The binder, a nanobody, covers a patch of strands and loops on an mRNA interferase from Bacteroidota, where hydrophobic side chains lie among basic ones. All structures and binding outcomes here are computed, not measured.

Target: MVKQYDVYWVDLNPTIGAEMQKIRPCVIVSPKELNIHLDTVIIIPITSAIHGYPYRVGCQLMDRDGEIATDQIRTIDKRRLKSRIATLTTDEIAKLQDILHQMFCE

Starting binder: QVQLQESGGGLVQAGGSLRLSCAASGTIRNIIIMGWYRQAPGKEREFVATIGNNGYTSYADSVKGRFTISRDNAKNTVYLQMNSLKPEDTAVYYCAVAVLSPYGFDDLDNYWGQGTQVTVSS

Predicted starting complex, target first:
């Protein structure tokens, strides 16, 4: 079961046949009701290259500082999900929800 | 410092089966993805199959239903069961792994085996 606010290793390679696929951590932001019924999920990539851009959200992942790159939100096929890493903390979720609200509803 | 050792290649008649194995050793911290690629003479290396830590598998269309990838996490070993082999499956098969980098998680470190020859005669 793919759950909202879980973080996965996700294959983001543009083409099949690359020598080794580009795999990056991404947080699932689509709600449970869509995740159950669709072949796709909505994700936001997380980077360890911290830039501090507006609307990006800080987090901790695998004992390292990370940045949730909200500006790179996208839909992907569930077949691109490779392995579950973690779930965001309640504080990280609250910050992300606030920023997404600012981006899309204000 | 990950070393990969492939085995199980060889010569087989069309319609036959082979099972490839690849054992990973060395400084193994976190192998996220294991997989198989192949390269036929005069062609580019192509994706065959991958398997993630949670058992999620991906296959090239040309091998779906005929090839099965599996892994044994305790042994850090990946397998490729190849059934209903065709002459066009003739290639050098390479094992590959993606490992968490010590410098961040934006790019995984990739390691490749030396390859094992699979020849399918008609």
């Amino acid at each position: 079961m793919v759950k909202q606010y879980d973080v996965y290793w996700v294959d983001l390679n543009p083409t099949i046949g690359a020598e080794m696929q580009k795999i990056r951590p991404c947080v699932i932001v689509s709600p449970k009701e869509l995740n159950i019924h669709l072949d796709t999920v909505i994700i936001i990539p997380i980077t360890s290259a911290i830039h501090g851009y507006p609307y990006r959200v800080g987090c901790q992942l695998m004992d390292r500082d990370g940045e949730i790159a909200t500006d790179q939100i996208r839909t992907i096929d569930k077949r691109r999900l490779k392995s579950r890493i973690a779930t965001l903390t309640t504080d990280e979720i609250a910050k992300l929800q606030d920023i997404l609200h600012q981006m899309f509803c204000e | 410092q990950v070393q990969l050792q492939e085995s199980g290649g060889g010569l087989v008649q069309a319609g036959g089966s082979l099972r490839l194995s690849c054992a990973a050793s060395g400084t193994i911290r976190n192998i996220i993805i294991m997989g198989w690629y192949r390269q036929a003479p005069g062609k580019e290396r192509e994706f065959v199959a991958t398997i993630g830590n949670n058992g999620y598998t991906s296959y090239a269309d040309s091998v779906k239903g005929r090839f099965t990838i599996s892994r044994d996490n305790a042994k850090n070993t990946v397998y490729l069961q190849m059934n209903s082999l065709k002459p066009e499956d003739t290639a050098v098969y390479y094992c590959a792994v993606a490992v968490l980098s010590p410098y961040g998680f934006d790019d995984l470190d990739n390691y490749w085996g030396q390859g094992t020859q699979v020849t399918v005669s008609s």

Numbering runs sequentially along each chain, without an antibody scheme. Swaps are always in the binder.

## Candidate 1

Ile33 to Leu, in CDR1, looks like an improvement in predicted binding. Leucine keeps isoleucine's packing on target Ile23 and Lys82 and adds Met20, so its shape probably suits this hydrophobic spot better. It becomes the running best.

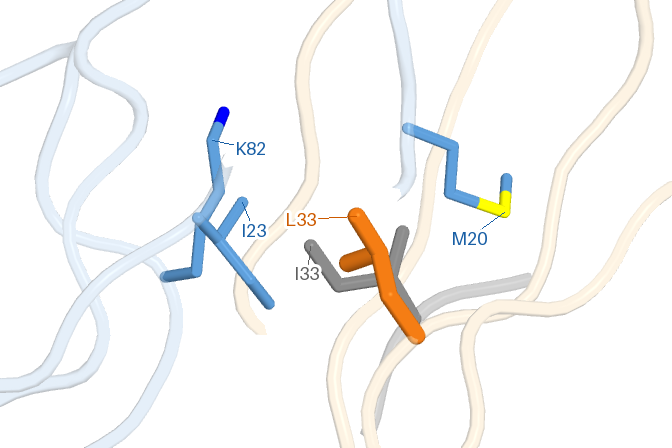
Ile33 to Leu beside Met20, Ile23 and Lys82, with the old side chain gray, the new orange and target residues blue. In every panel, a dashed line is a polar contact in that particular model; a bond that most other predictions lack is treated as absent in the text.

## Candidate 2

With Ile32 to Phe, Leu33 to Gln and Asn110 to Gln, predicted binding is far worse. The original residues meet target Trp9, Met20, Gln21, Ile23 and Lys82, but the variant has no reliable placement, and no single swap can be blamed.

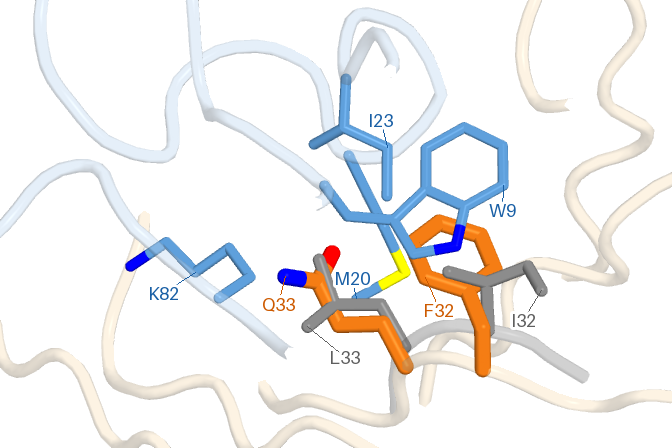
Leu33 to Gln and Ile32 to Phe, overlaid on the earlier pose near target Trp9, Met20, Ile23 and Lys82.

## Candidate 3

Versus the running best, Gly104 to Asp in CDR3 is predicted to bind worse. Both residues only graze target Ser48 and Arg64, and no salt bridge forms. The loop may need glycine's flexibility, though the contacts leave that open.

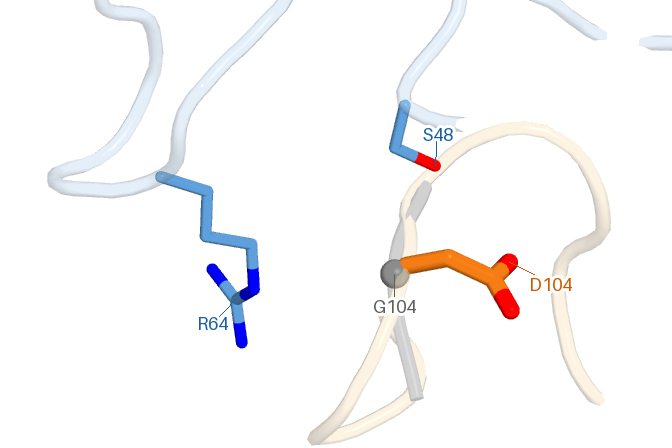
Gly104 to Asp near target Ser48 and Arg64.

## Candidate 4

If Ile32 to Val, Thr50 to Ile and Leu108 to Pro are introduced, the predicted verdict is a large improvement. In CDR2, Ile50 packs against target Met20 and Lys82, which threonine only brushed. Val32 and Pro108 retain target Trp9, though proline gives up Gln21 and Ile23. Binder Leu33 gains Trp9, and binder Arg45 forms a salt bridge with target Glu19. Credit cannot be divided, and all three carry forward.

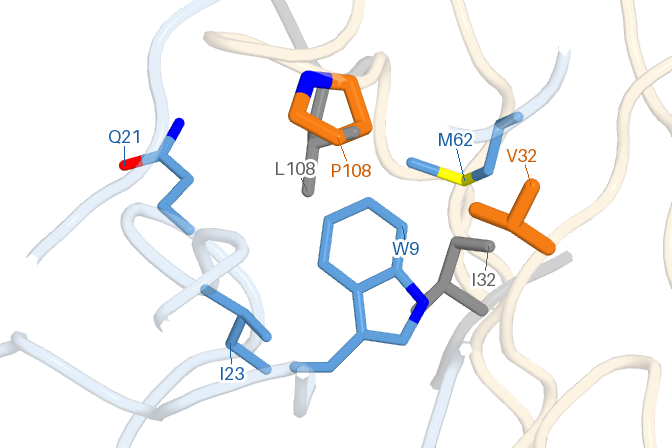
Leu108 to Pro and Ile32 to Val with target Trp9, Gln21, Ile23 and Met62.

## Candidate 5

If the binder undergoes Gly35 to Leu, Ile50 to Leu and Leu100 to Phe, its complex is expected to form far less readily. Previously, Gly35 and Ile50 border target Met20, and Leu100 rests on target Trp9, Met62 and Arg64. Added bulk could crowd these sites, but no trustworthy pose emerges to check.

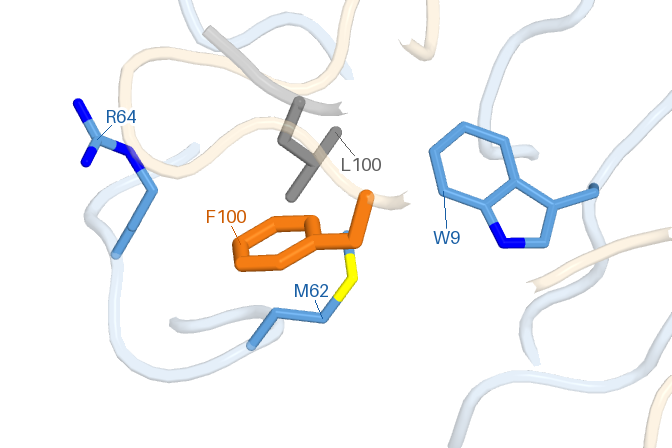
Leu100 to Phe with target Trp9, Met62 and Arg64.

## Candidate 6

Gly104 to Asp, Pro108 to Ala and Asn110 to Ser together look like a large step backward in the prediction. Position 104 trades a backbone hydrogen bond to target Arg64 for a bond to Ser48. Ala108 loses target Trp9, while Ser110 keeps Met20. Asp104 was unfavorable alone and may contribute again.

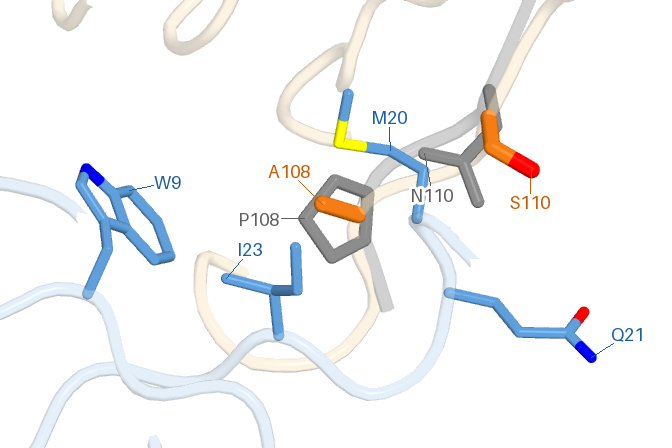
Asn110 to Ser and Pro108 to Ala near target Trp9, Met20, Gln21 and Ile23.

## Candidate 7

The Gly52 to Thr variant is predicted to bind far worse. This CDR2 glycine hydrogen-bonds through its backbone to target Ser83, whereas the variant has no dependable pose. So close an approach may leave no room for a branched side chain.

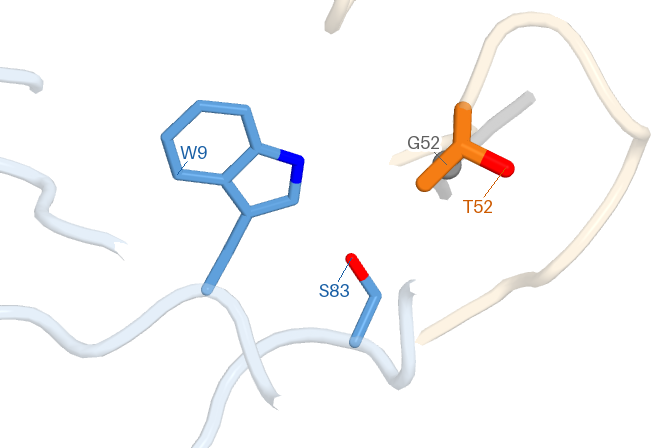
Gly52 to Thr near target Trp9 and Ser83.

## Candidate 8

Against the running best, Asn54 to Leu, Gly104 to Trp and Asp106 to Gln give far worse modelled binding. The pose shifts, and Trp104 spreads over the target pocket around Pro25 and Leu61. Leu54 exchanges a hydrogen bond to target Ile85 for packing on Tyr8, Leu81 and Lys82. Gln106 loses aspartate's bonds to target Thr47, Ser48 and Ala49. The new packing apparently cannot offset the disruption.

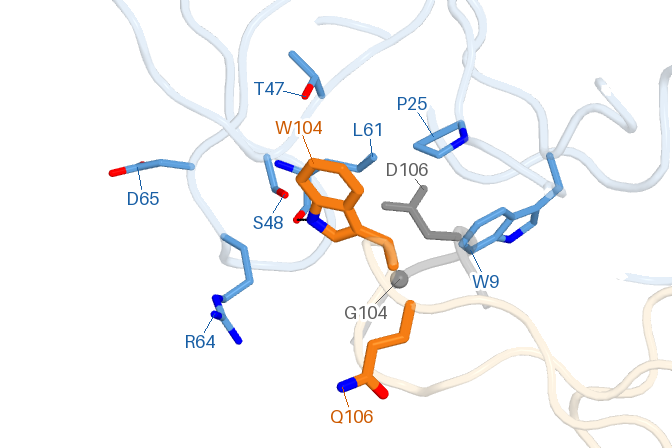
Gly104 to Trp and Asp106 to Gln near target Trp9, Pro25, Ser48 and Leu61, with the old binder overlaid on the new pose.

## Candidate 9

If Asn54 to Gln is introduced, the computed verdict is little change. Either amide hydrogen-bonds to the backbone of target Ile85, so the extra length seems tolerated. Asn54 stays.

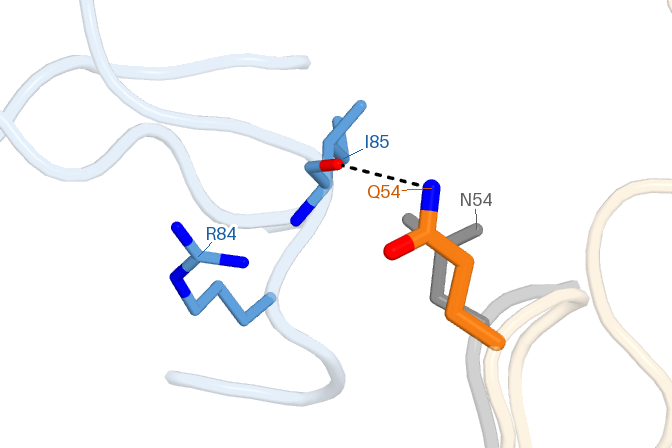
Asn54 to Gln beside target Arg84 and Ile85.

## Candidate 10

With Tyr56 to Trp in CDR2, the complex is expected to form far less readily. Tryptophan still lies against target Ser83 and Arg84, but tyrosine's backbone hydrogen bond to Ser83 disappears. The larger ring may hold the backbones apart.

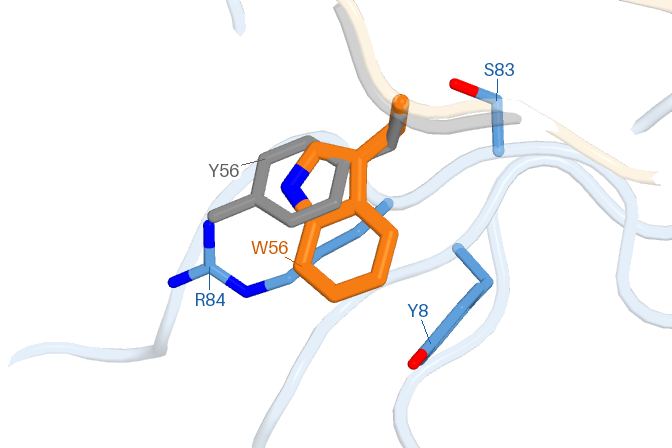
Tyr56 to Trp with target Tyr8, Ser83 and Arg84.

## Candidate 11

Tyr56 to Ser looks like a step forward in predicted binding. Serine preserves the packing on target Ser83 and Arg84 and the bond to Ser83, and adds a hydrogen bond to the Arg84 backbone. A small polar residue seems to fit this strand better than a ring. This becomes the running best.

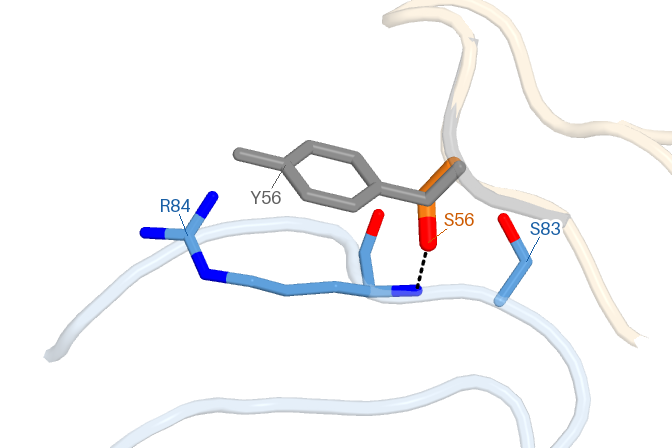
Tyr56 to Ser beside target Ser83 and Arg84.

## Candidate 12

For the Val32 to Tyr variant, the prediction is weaker binding. Both side chains reach target Trp9, but binder Pro108 now loses its contact there. A compact residue probably shares that ring more easily.

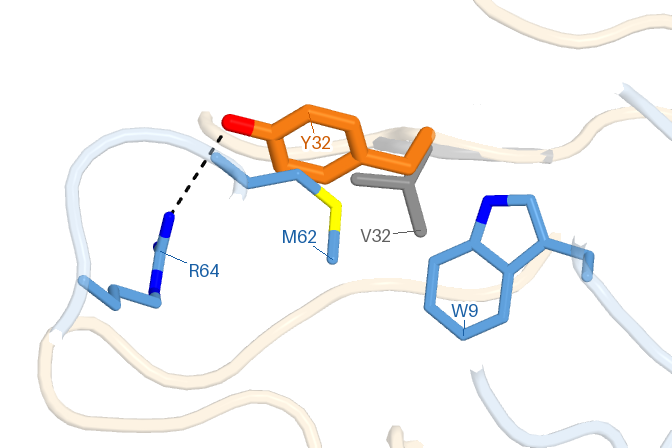
Val32 to Tyr with target Trp9, Met62 and Arg64.

## Candidate 13

Versus the running best, Leu33 to Trp is predicted to bind far worse. Tryptophan adds target Met20 and Ile23 to leucine's Trp9 contact. However, binder Leu100 loses Trp9, and binder Asp106 loses its bond to target Ala49, suggesting that the bulk unsettles CDR3.

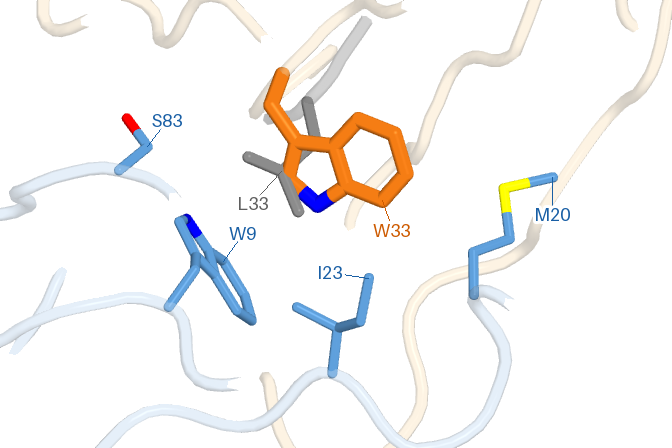
Leu33 to Trp among target Trp9, Met20, Ile23 and Ser83.

## Candidate 14

If Asn30 to Arg is introduced in CDR1, the modelled verdict is essentially no change. Asparagine only skims target Arg64, while arginine bonds to the Met62 backbone and forms a salt bridge with Asp63. Repulsion from Arg64 and lost hydrogen bonds at binder Asp106 may cancel those gains. Asn30 stays.

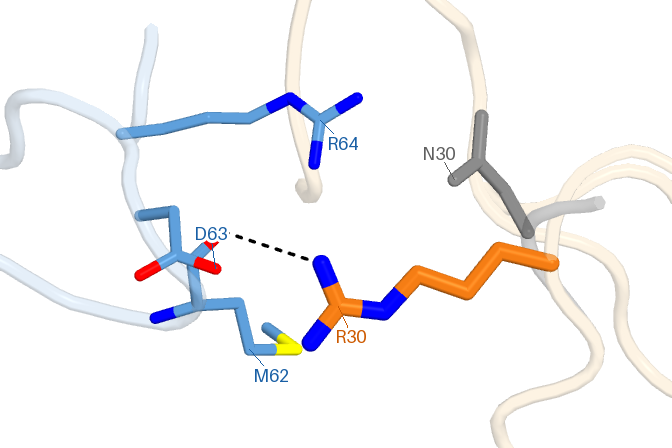
Asn30 to Arg near target Met62, Asp63 and Arg64.

## Candidate 15

With Asn110 to Leu in CDR3, the complex is expected to form about as readily. Both residues pack on target Met20 and Gln21, so polarity seems to matter little here. Asn110 is retained.

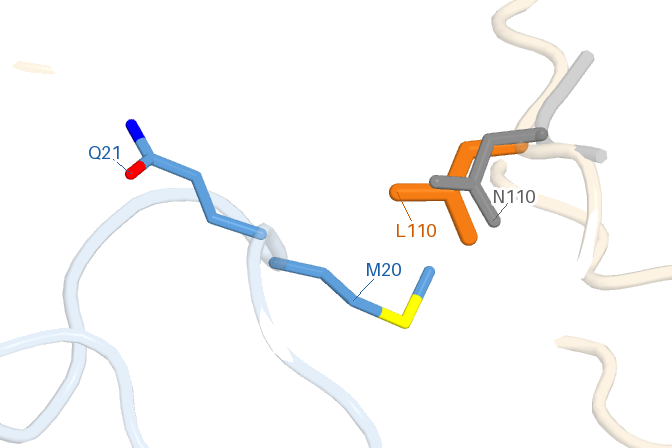
Asn110 to Leu beside target Met20 and Gln21.

## Candidate 16

Leu33 to Ser looks like a major setback for predicted binding. Serine loses target Trp9 and scarcely reaches Ile23, while binder Gly52 and Ser56 lose their backbone bonds to target Ser83. With tryptophan also disfavored, this site seems to need a medium hydrophobic residue.

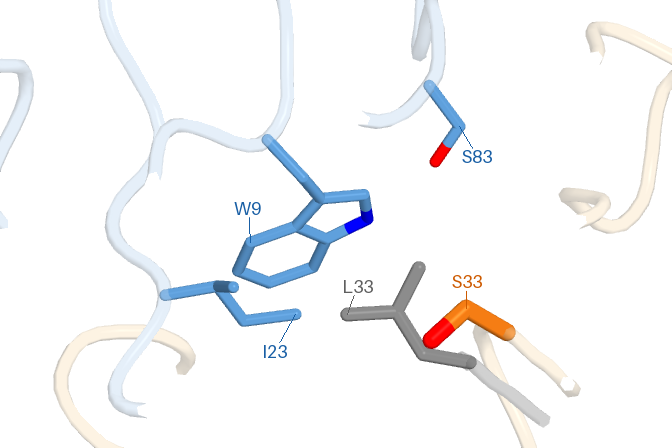
Leu33 to Ser near target Trp9, Ile23 and Ser83.

## Candidate 17

The variant with Ile50 to Gln, Ala98 to Trp and Phe105 to Ser is predicted to bind far worse. Previously, Ile50 and Ala98 flank target Met20, and Phe105 fills the pocket around target Pro25, Ile46 and Leu61. No credible pose remains. Emptying that pocket could be costly, but the effects are inseparable.

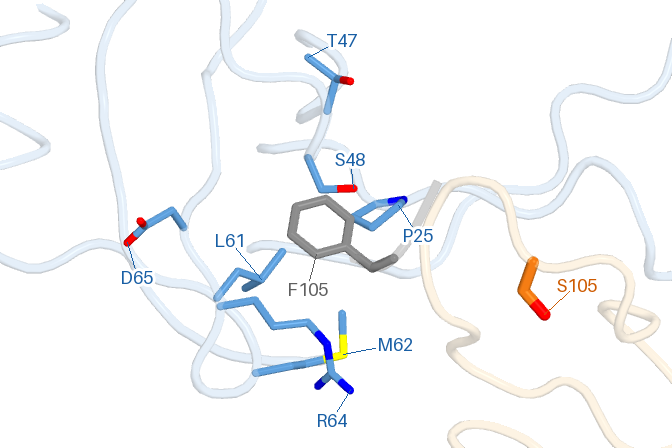
Phe105 to Ser, overlaid on the earlier pose near target Pro25, Thr47, Ser48, Leu61, Met62 and Arg64.

## Candidate 18

Compared with the running best, Leu100 to Ile is predicted to bind about equally well. Both isomers pack on target Trp9, Met62 and Arg64, so either shape appears to fit. Leu100 stays.

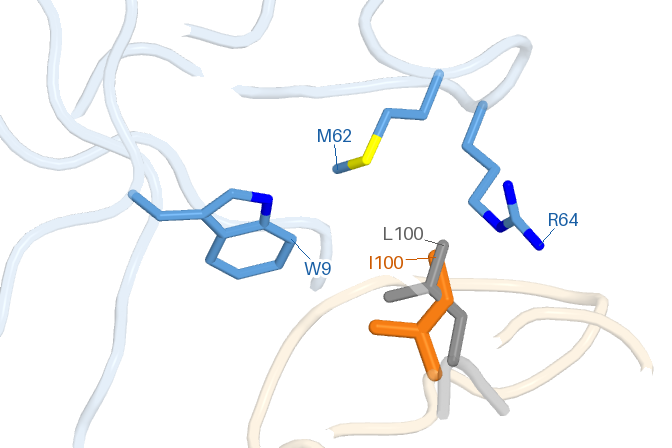
Leu100 to Ile with target Trp9, Met62 and Arg64.

## What this target wants

The overall best is candidate 11, carrying Val32, Leu33, Ile50, Ser56 and Pro108. It has a confidently modelled interface and far better predicted binding than the start.

Final binder: QVQLQESGGGLVQAGGSLRLSCAASGTIRNIVLMGWYRQAPGKEREFVAIIGNNGSTSYADSVKGRFTISRDNAKNTVYLQMNSLKPEDTAVYYCAVAVLSPYGFDDPDNYWGQGTQVTVSS

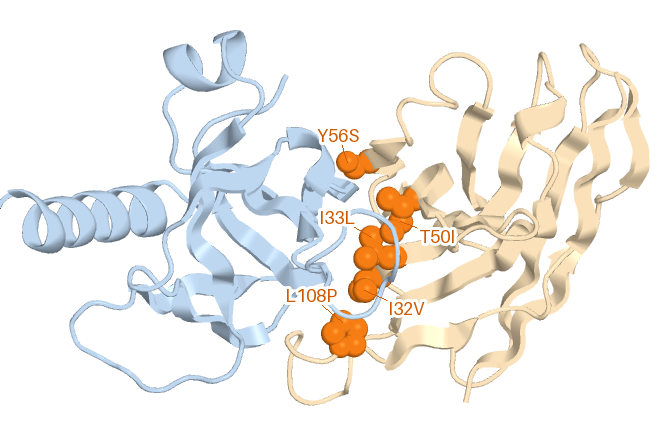
The final complex, with the target pale blue, the binder pale orange and side chains changed from the start as orange spheres.

The predictions favor modest hydrophobic side chains around target Trp9: binder Val32, Leu33, Pro108 and Leu or Ile at 100. Target Met20 is covered by binder Tyr37, Ile50, Ala96, Ala98 and Asn110.

Along target Ser83 to Ile85, they favor hydrogen bonding from binder Gly52, an amide at 54 and a small Ser56. In CDR3, Gly104 bonds to target Arg64, Phe105 fills the hydrophobic pocket, Asp106 bonds to target Thr47 through Ala49, and Asp107 pairs with target Arg24, although the last three are never tested alone.

The predictions argue against large rings at binder positions 32, 33 and 56, serine at 33, threonine at 52 and aspartate at 104. Extra contacts bring no predicted benefit when they cost neighboring residues their packing or hydrogen bonds.